# A nanobody against a TumE family protein

A loop tyrosine, sitting just ahead of a helix, is the landmark of this site on a toxin-antitoxin system TumE family protein from Thermodesulfobacteriales. However plausible they look, all structures and binding effects here are computed, not measured.

Target sequence: MFYKLVKQFESIIKEYKIKDYVKFGTAQKLIAEIKFIDDSVLYIKEYIFTDGRRKYAFHWQNKKGQMIIRWDNSPHHSYLKTFPHHKHLGGEIQESKEIYLPEIFNFIYKRISNLKNGAET

Starting nanobody: QVQLVESGGGLVQAGGSLRLSCAASRRLSDILAMAWFRQAPGKEREFVAKIFLVVGITTYGDSVKGRFTISRDNAEYLVYLQMDSLKPEDTAVYYCAARLPGSSSGDGYYFDYWGQGTQVTVSS

Backbone model:
């Protein structure tokens, strides 16, 4: 699963490291790091529990270690319509629907591709 | 750009089953995600099911979970919605939608390409 996703987006991936992967029945744990061709890094934590609930944190930072955007579903922001799902952007906490790794990779792909090649109209 | 054509809609009795098909103008391996949405008269469009085509992850709306199954054909051009245990409340126009890699980055239920829709009517 994770390896198929890395292959799908291989054109922007410089290297990756799986720090922890456990699958036990329907339960899963994935902790990984991906370095992209612009030297930015995505830190991945994703837990899937036996009842199908997900806990996740996806943290994308630039080559200087500064956060670009983070998606997580920690239950600290109950005032949001998308609670517990949210994102951190520009020092702000914003609404975000539940998100999956393919969408994160696609977001990053678009950002990196636009910067590297310039937009053609 | 991708063109989407739905088929398989029709009239079915409550408790019955129906399978919708969505034909894509590109190979499924070239598509990030495909989804089914539905809209009944006087209601907002409702998410039904989504599949991430390379990795095979599927998600479902709460109202259809356990009754509907999204899948893909081995021929690499068709996505299906198998609808079981149909209820009158499932009556709607069903739309197929697609999102390409590198396309618009809206939130997880945003899709750039849409089919024309197919009517499903469930009679009591």
């Amino acid at each position: 699963m994770f390896y198929k996703l890395v292959k799908q987006f291989e054109s922007i991936i410089k290297e990756y490291k799986i720090k922890d992967y456990v699958k036990f029945g329907t339960a899963q744990k994935l902790i990984a790091e991906i370095k992209f061709i612009d030297d930015s890094v995505l830190y991945i934590k994703e837990y899937i529990f036996t009842d199908g609930r997900r806990k996740y944190a996806f943290h994308w930072q630039n080559k200087k270690g500064q956060m670009i955007i983070r998606w997580d579903n920690s239950p600290h922001h109950s005032y949001l319509k998308t609670f517990p799902h949210h994102k951190h952007l520009g020092g702000e906490i914003q609404e975000s629907k539940e998100i999956y790794l393919p969408e994160i990779f696609n977001f990053i792909y678009k950002r990196i591709s636009n910067l590297k090649n310039g937009a053609e109209t | 750009q991708v063109q989407l054509v739905e088929s398989g809609g029709g009239l079915v009795q409550a408790g019955g089953s129906l399978r919708l098909s969505c034909a894509a103008s590109r190979r499924l391996s070239d598509i990030l995600a495909m989804a089914w949405f539905r809209q009944a008269p006087g209601k907002e469009r409702e998410f039904v099911a989504k599949i991430f085509l390379v990795v095979g992850i599927t998600t479902y709306g709460d109202s259809v979970k356990g009754r509907f199954t999204i899948s893909r054909d081995n021929a690499e051009y068709l996505v299906y919605l198998q609808m079981d245990s149909l209820k009158p409340e499932d009556t709607a126009v069903y739309y197929c939608a697609a999102r390409l890699p590198g396309s618009s980055s809206g939130d997880g239920y945003y899709f750039d390409y849409w089919g024309q829709g197919t009517q499903v009517t469930v009679s009591s």

Numbering runs sequentially along each chain, with no antibody scheme. At the start, the binder's CDR2 lays F52, I57 and T59 against that tyrosine, Y100, while K50 pairs with target E103. CDR1 and CDR3 both reach target N106. Each mutant is made from the parent, the best design so far.

## R99H

Swapping R99 in CDR3 for histidine leaves predicted binding about level. The arginine only grazes target N106, whereas histidine hydrogen-bonds to it. The new bond brings no clear advantage, so the parent stays.

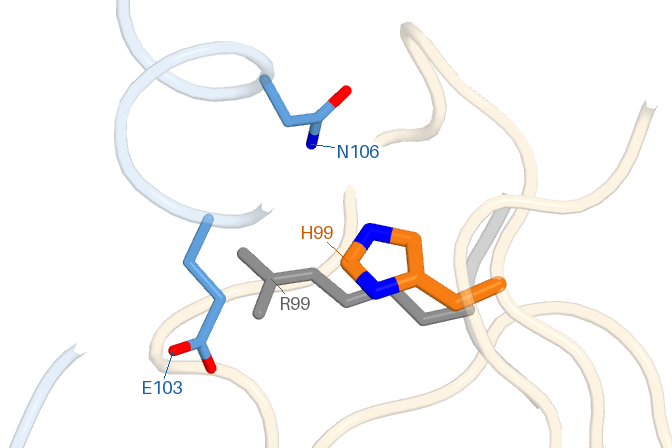
R99H beside target E103 and N106, with the old side chain gray, the new one orange and target residues blue. Here and below, any dashes link polar atoms that lie close in one sampled model; the description keeps to bonds found in a majority of the models.

## F52K

F52K in CDR2 is a predicted loss. The phenylalanine rests against target Y100, P102 and E103, and the mutant cannot be placed reliably. A flexible, charged lysine probably makes a poor substitute for a ring against tyrosine and proline.

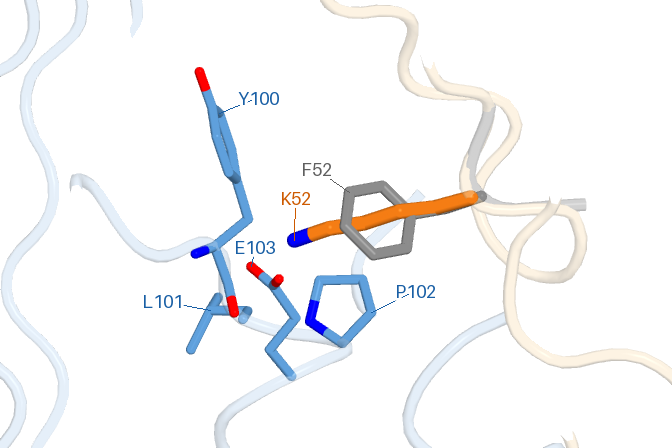
F52K laid onto the parent's pose, near target Y100, P102 and E103.

## G102E/S103G

This CDR3 pair is predicted to bind worse. In the parent, the G102 backbone hydrogen-bonds to target N106, and S103 brushes N106 and K110. The mutant's position is uncertain; perhaps a side chain at 102 disturbs the backbone's approach.

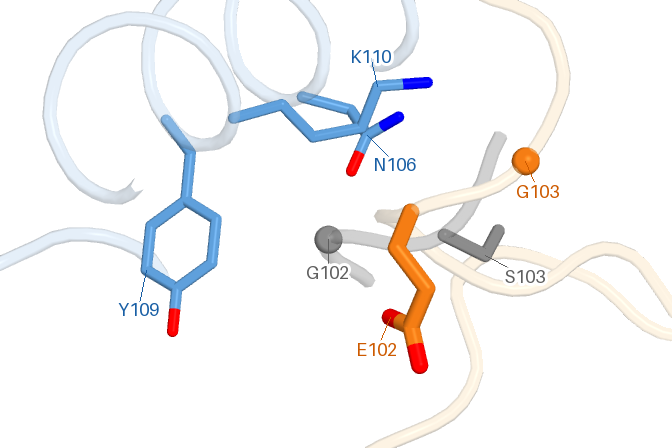
G102E/S103G with target N106, Y109 and K110.

## Y109K

Lysine in place of the binder's Y109 gives a predicted loss. This CDR3 tyrosine lies against target K97, and no convincing complex emerges after the swap. Bringing two positive charges together is the likely cost.

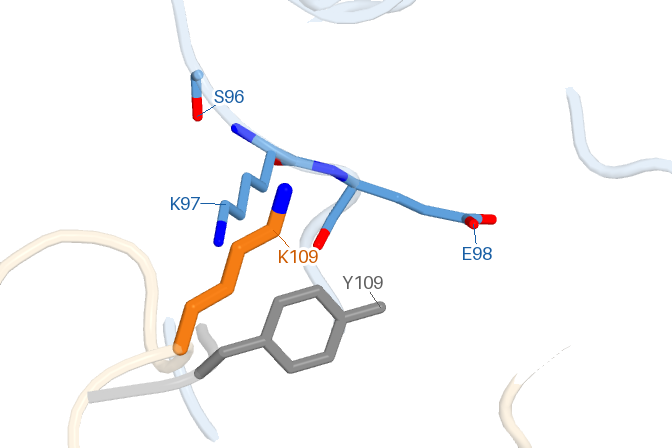
Y109K overlaid on the parent's pose, beside target S96, K97 and E98.

## V54P/L100D

Together, V54P in CDR2 and L100D in CDR3 are predicted to bind worse. Valine contacts target Q8 and leucine skims N106, but the mutant has no dependable placement. Proline may strain its loop, or aspartate may be costly to desolvate.

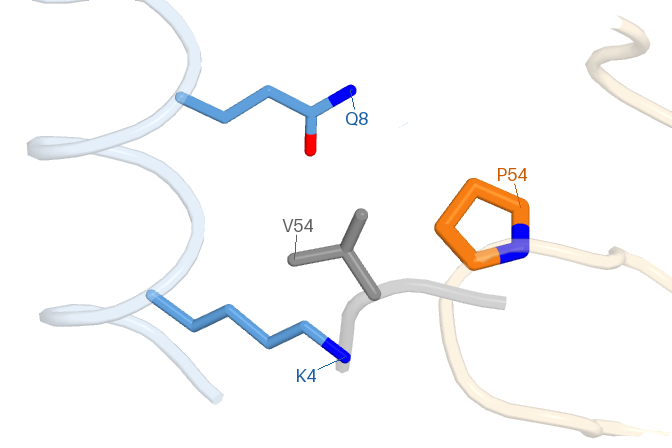
V54P with target K4 and Q8.

## L32R/S105L

A predicted loss follows L32R/S105L. L32 in CDR1 sits against target F9 and N106, while S105 in CDR3 just reaches K110. The new contacts are unclear, though a charge beside the target's phenylalanine seems a poor match.

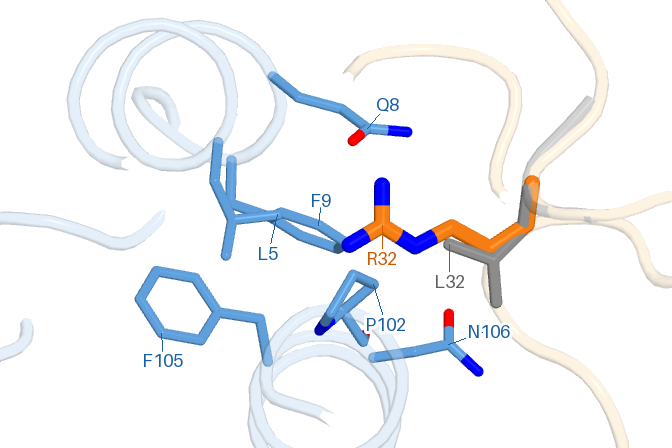
L32R on the parent's pose, with target residues including F9 and N106.

## S105R/G108S

With S105R/G108S in CDR3, the nanobody is predicted to bind worse. The original residues make only glancing contact, with target K110 and E103 respectively, and the mutant finds no clear seat. Such slight contacts do not explain the result.

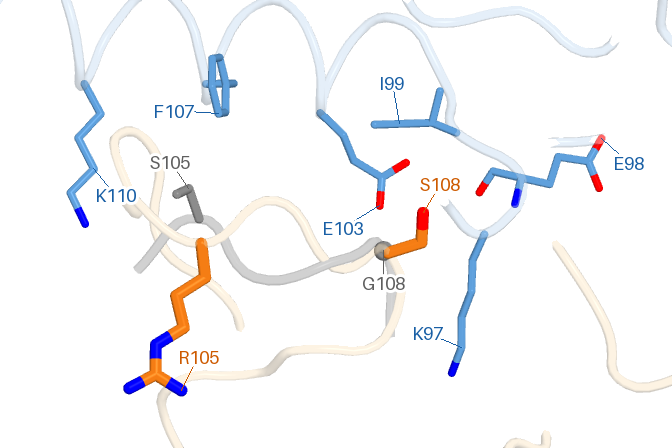
S105R/G108S superposed on the parent's pose, near target K97, E103 and K110.

## V55I/Y109W

Enlarging two side chains with V55I/Y109W brings a predicted loss. V55 in CDR2 meets target L5, and binder Y109 meets K97. The mutant's arrangement is unresolved, and either spot may lack room for the extra bulk.

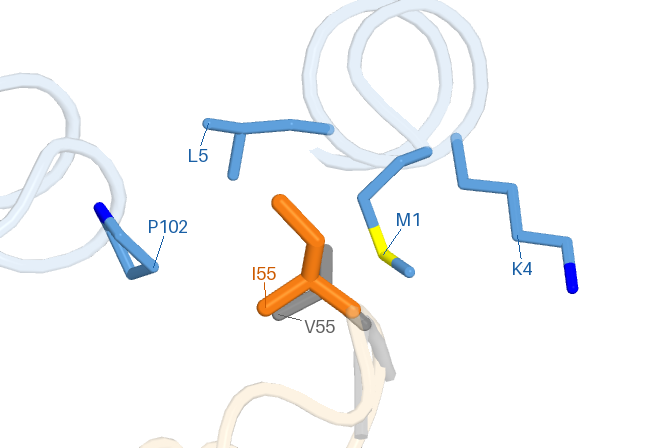
V55I among target M1, K4, L5 and P102.

## L100W/P101D

The CDR3 mutant L100W/P101D is predicted to bind worse. Both parent residues lightly touch target N106, and the proline also Q8. With no trustworthy model of the mutant complex, one can only suspect a change in loop shape.

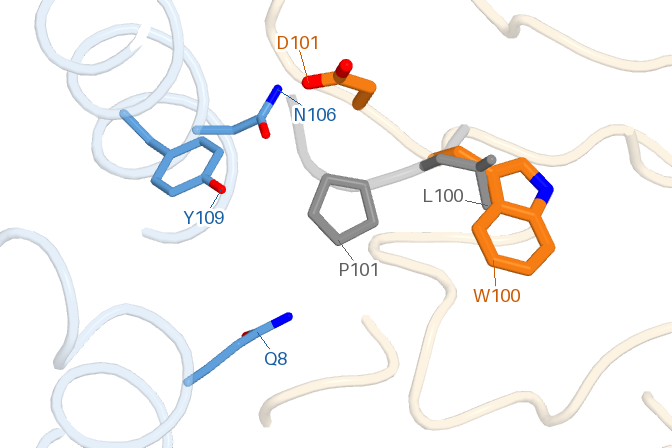
L100W/P101D laid onto the parent's pose, by target Q8, N106 and Y109.

## V55F/P101W

Adding aromatics through V55F/P101W yields a predicted loss. Valine leans on target L5 and proline grazes Q8 and N106, whereas the mutant cannot be positioned with confidence. Either ring could crowd the target's helices.

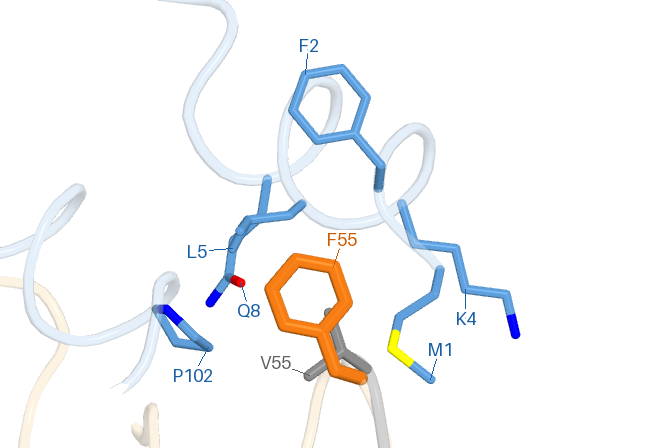
V55F on the parent's pose, with target residues including M1, L5 and Q8.

## K50R/G108R

The double arginine mutant K50R/G108R is predicted to bind worse. K50 forms a salt bridge with target E103, which G108 also brushes. The mutant's geometry is uncertain, but two bulky guanidinium groups may not fit around one glutamate.

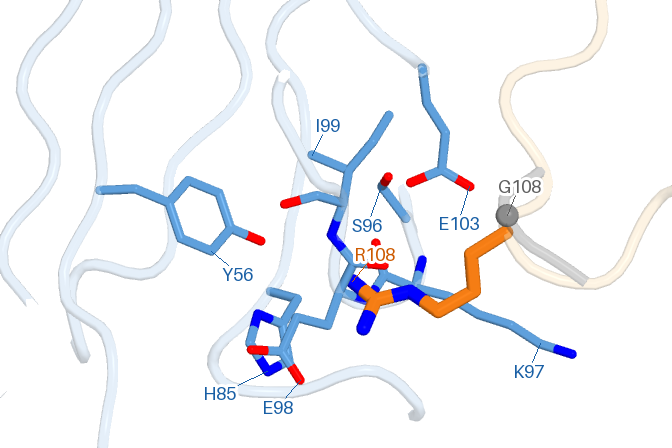
G108R overlaid on the parent's pose, near target K97, I99 and E103.

## V54S/G102L

V54S/G102L comes out as a predicted loss. It alters the residue touching target Q8 and the glycine bonded to N106, leaving no reliable complex. Both replacements of G102 accompany losses, suggesting that glycine matters, although neither is tested alone.

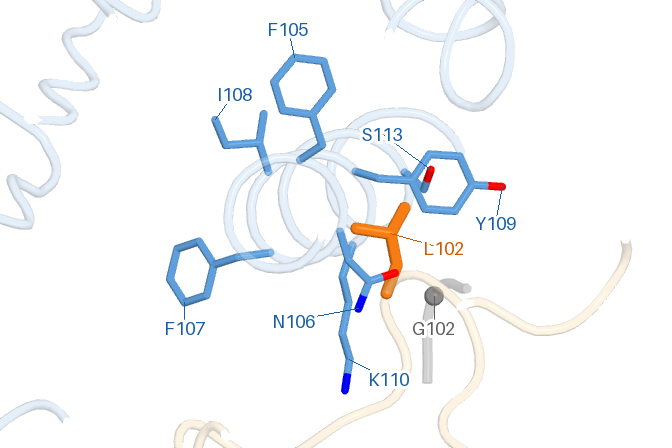
G102L on the parent's pose, near target N106, Y109 and K110.

## L32Y/V55Y

Carrying L32Y/V55Y, the nanobody is predicted to bind worse. The parent's leucine contacts target F9 and N106, and its valine L5; the mutant has no settled orientation. Tyrosine may be too large, which would fit the other enlargements at both positions. The starting design is still the parent.

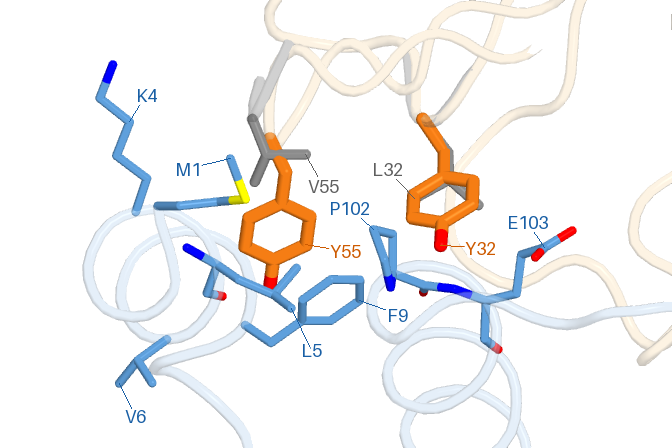
L32Y/V55Y superposed on the parent's pose, near target L5, F9 and P102.

## I57L

I57L in CDR2 is a predicted gain and becomes the parent. Isoleucine touches target M1, Y100 and P102, while leucine touches only Y100. Elsewhere, however, binder V55 now reaches target K4, and the G106 backbone hydrogen-bonds to target W71. Moving the side chain's branch outward by one carbon may let the whole nanobody settle differently.

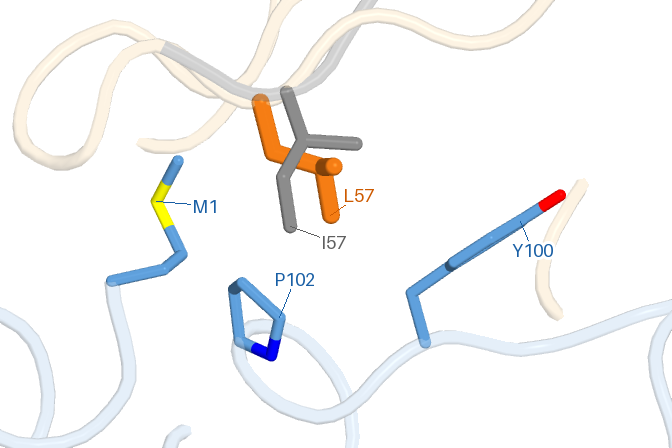
I57L with target M1, Y100 and P102.

## S104G/Y109D

The CDR3 pair S104G/Y109D is predicted to bind better, and both swaps are kept. Aspartate preserves the packing against target K97 and adds a salt bridge to it. Position 104 loses a faint contact with F107 but still grazes K110. Charge pairing is an attractive explanation, given the predicted loss with lysine at 109, though the glycine may contribute too.

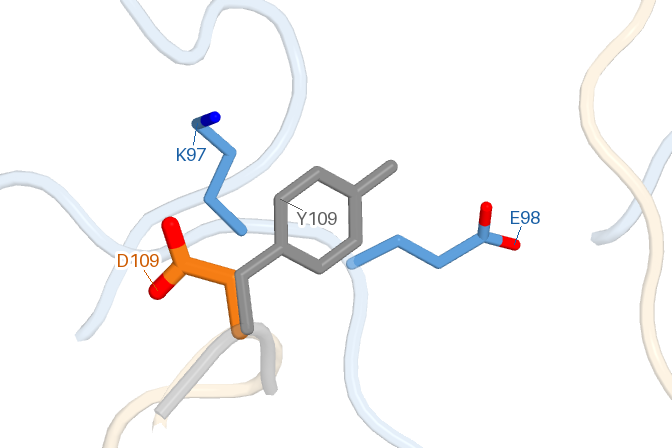
Y109D with target K97 and E98.

## L57I/G106P

L57I/G106P produces a large predicted loss and is dropped. In this parent, L57 contacts target Y100 and P102; isoleucine meets M1 and P102, leaving the tyrosine. Proline at 106 trades the backbone bond to target W71 for packing against F107. Undoing the earlier swap and stiffening CDR3 may both hurt.

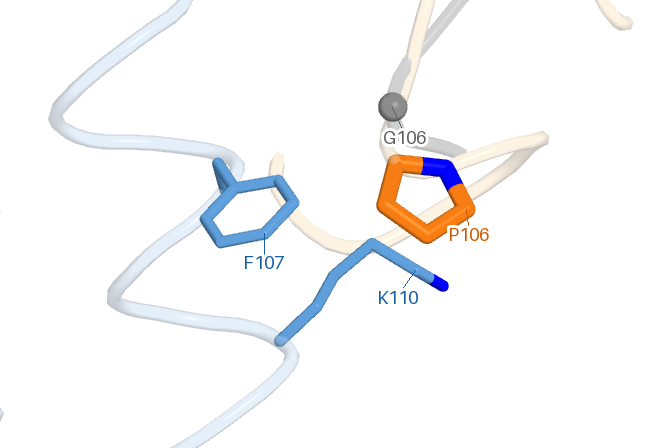
G106P near target F107 and K110, with the parent laid onto the mutant's pose.

## K50R/T59S

The conservative CDR2 swaps K50R/T59S give a predicted loss, so the parent stands. Arginine still bridges to target E103, and serine still touches Y100. The contacts offer no clear explanation.

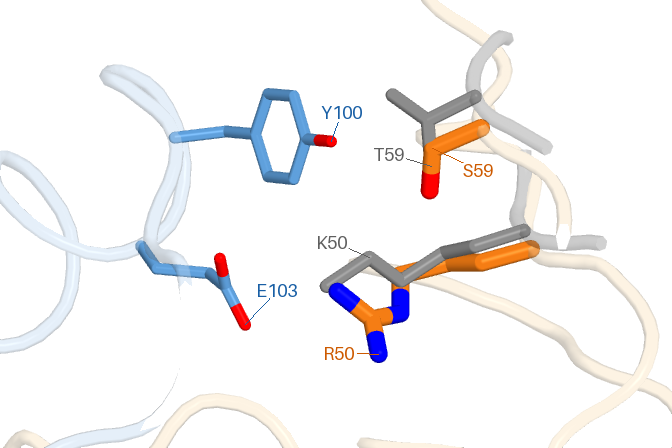
K50R/T59S with target Y100 and E103.

## T59I/R99N

With T59I/R99N, the nanobody is predicted to bind better, and both swaps are retained. Isoleucine keeps threonine's contact with target Y100, and binder K50 now lies against that tyrosine too. R99, which in this parent forms a salt bridge with target E103, gives way to an asparagine with no persistent contact. More hydrophobic cover for the ring may outweigh the lost bridge, but the two swaps cannot be separated.

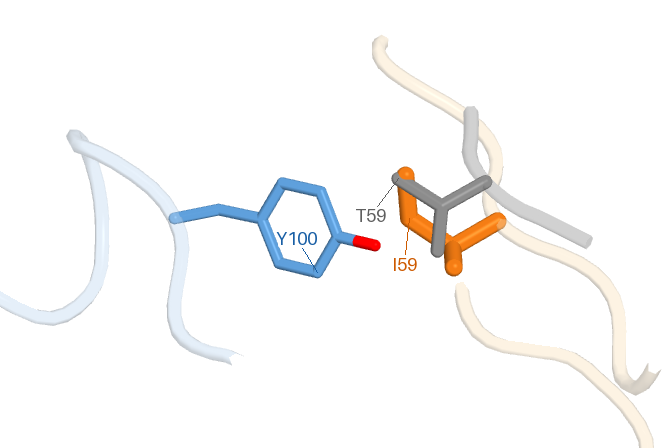
T59I against target Y100.

## I57L/T59I/R99N/S104G/Y109D

The best design carries these five swaps and is predicted to bind far better than the start, with moderate confidence in its modelled interface.

Final sequence: QVQLVESGGGLVQAGGSLRLSCAASRRLSDILAMAWFRQAPGKEREFVAKIFLVVGLTIYGDSVKGRFTISRDNAEYLVYLQMDSLKPEDTAVYYCAANLPGSGSGDGDYFDYWGQGTQVTVSS

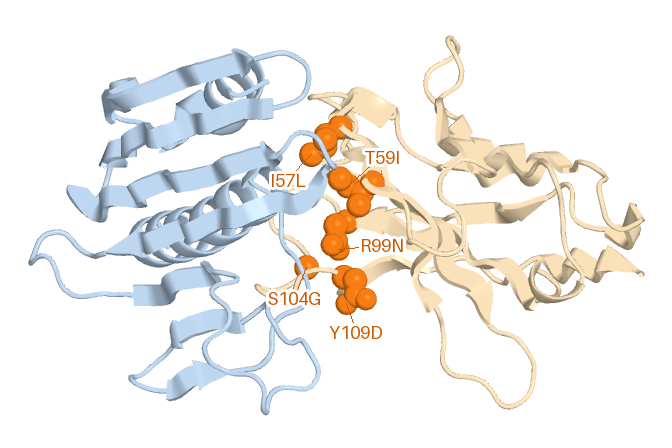
The final complex, with the target pale blue, the binder pale orange and side chains that differ from the start as orange spheres.

The predictions favor a largely hydrophobic CDR2 face around target Y100: an aromatic ring at binder position 52, leucine at 57 and, less certainly, isoleucine at 59. Modest aliphatic side chains suit the flanks, with binder V54 on target Q8, V55 on M1, K4 and L5, and L32 on N106.

Around that face, they favor complementary charges, pairing binder K50 with target E103, D107 with K87 and D109 with K97. Much of CDR3 works through its backbone, where small residues appear to suit the close approach: G102 and S103 bond to target N106, G104 to K110 and G106 to W71.

They disfavor lysine at binder positions 52 and 109. On the weaker evidence of paired swaps, they also argue against extra bulk at 32 and 55, arginine at 50, and replacing the glycines at 102, 106 and 108.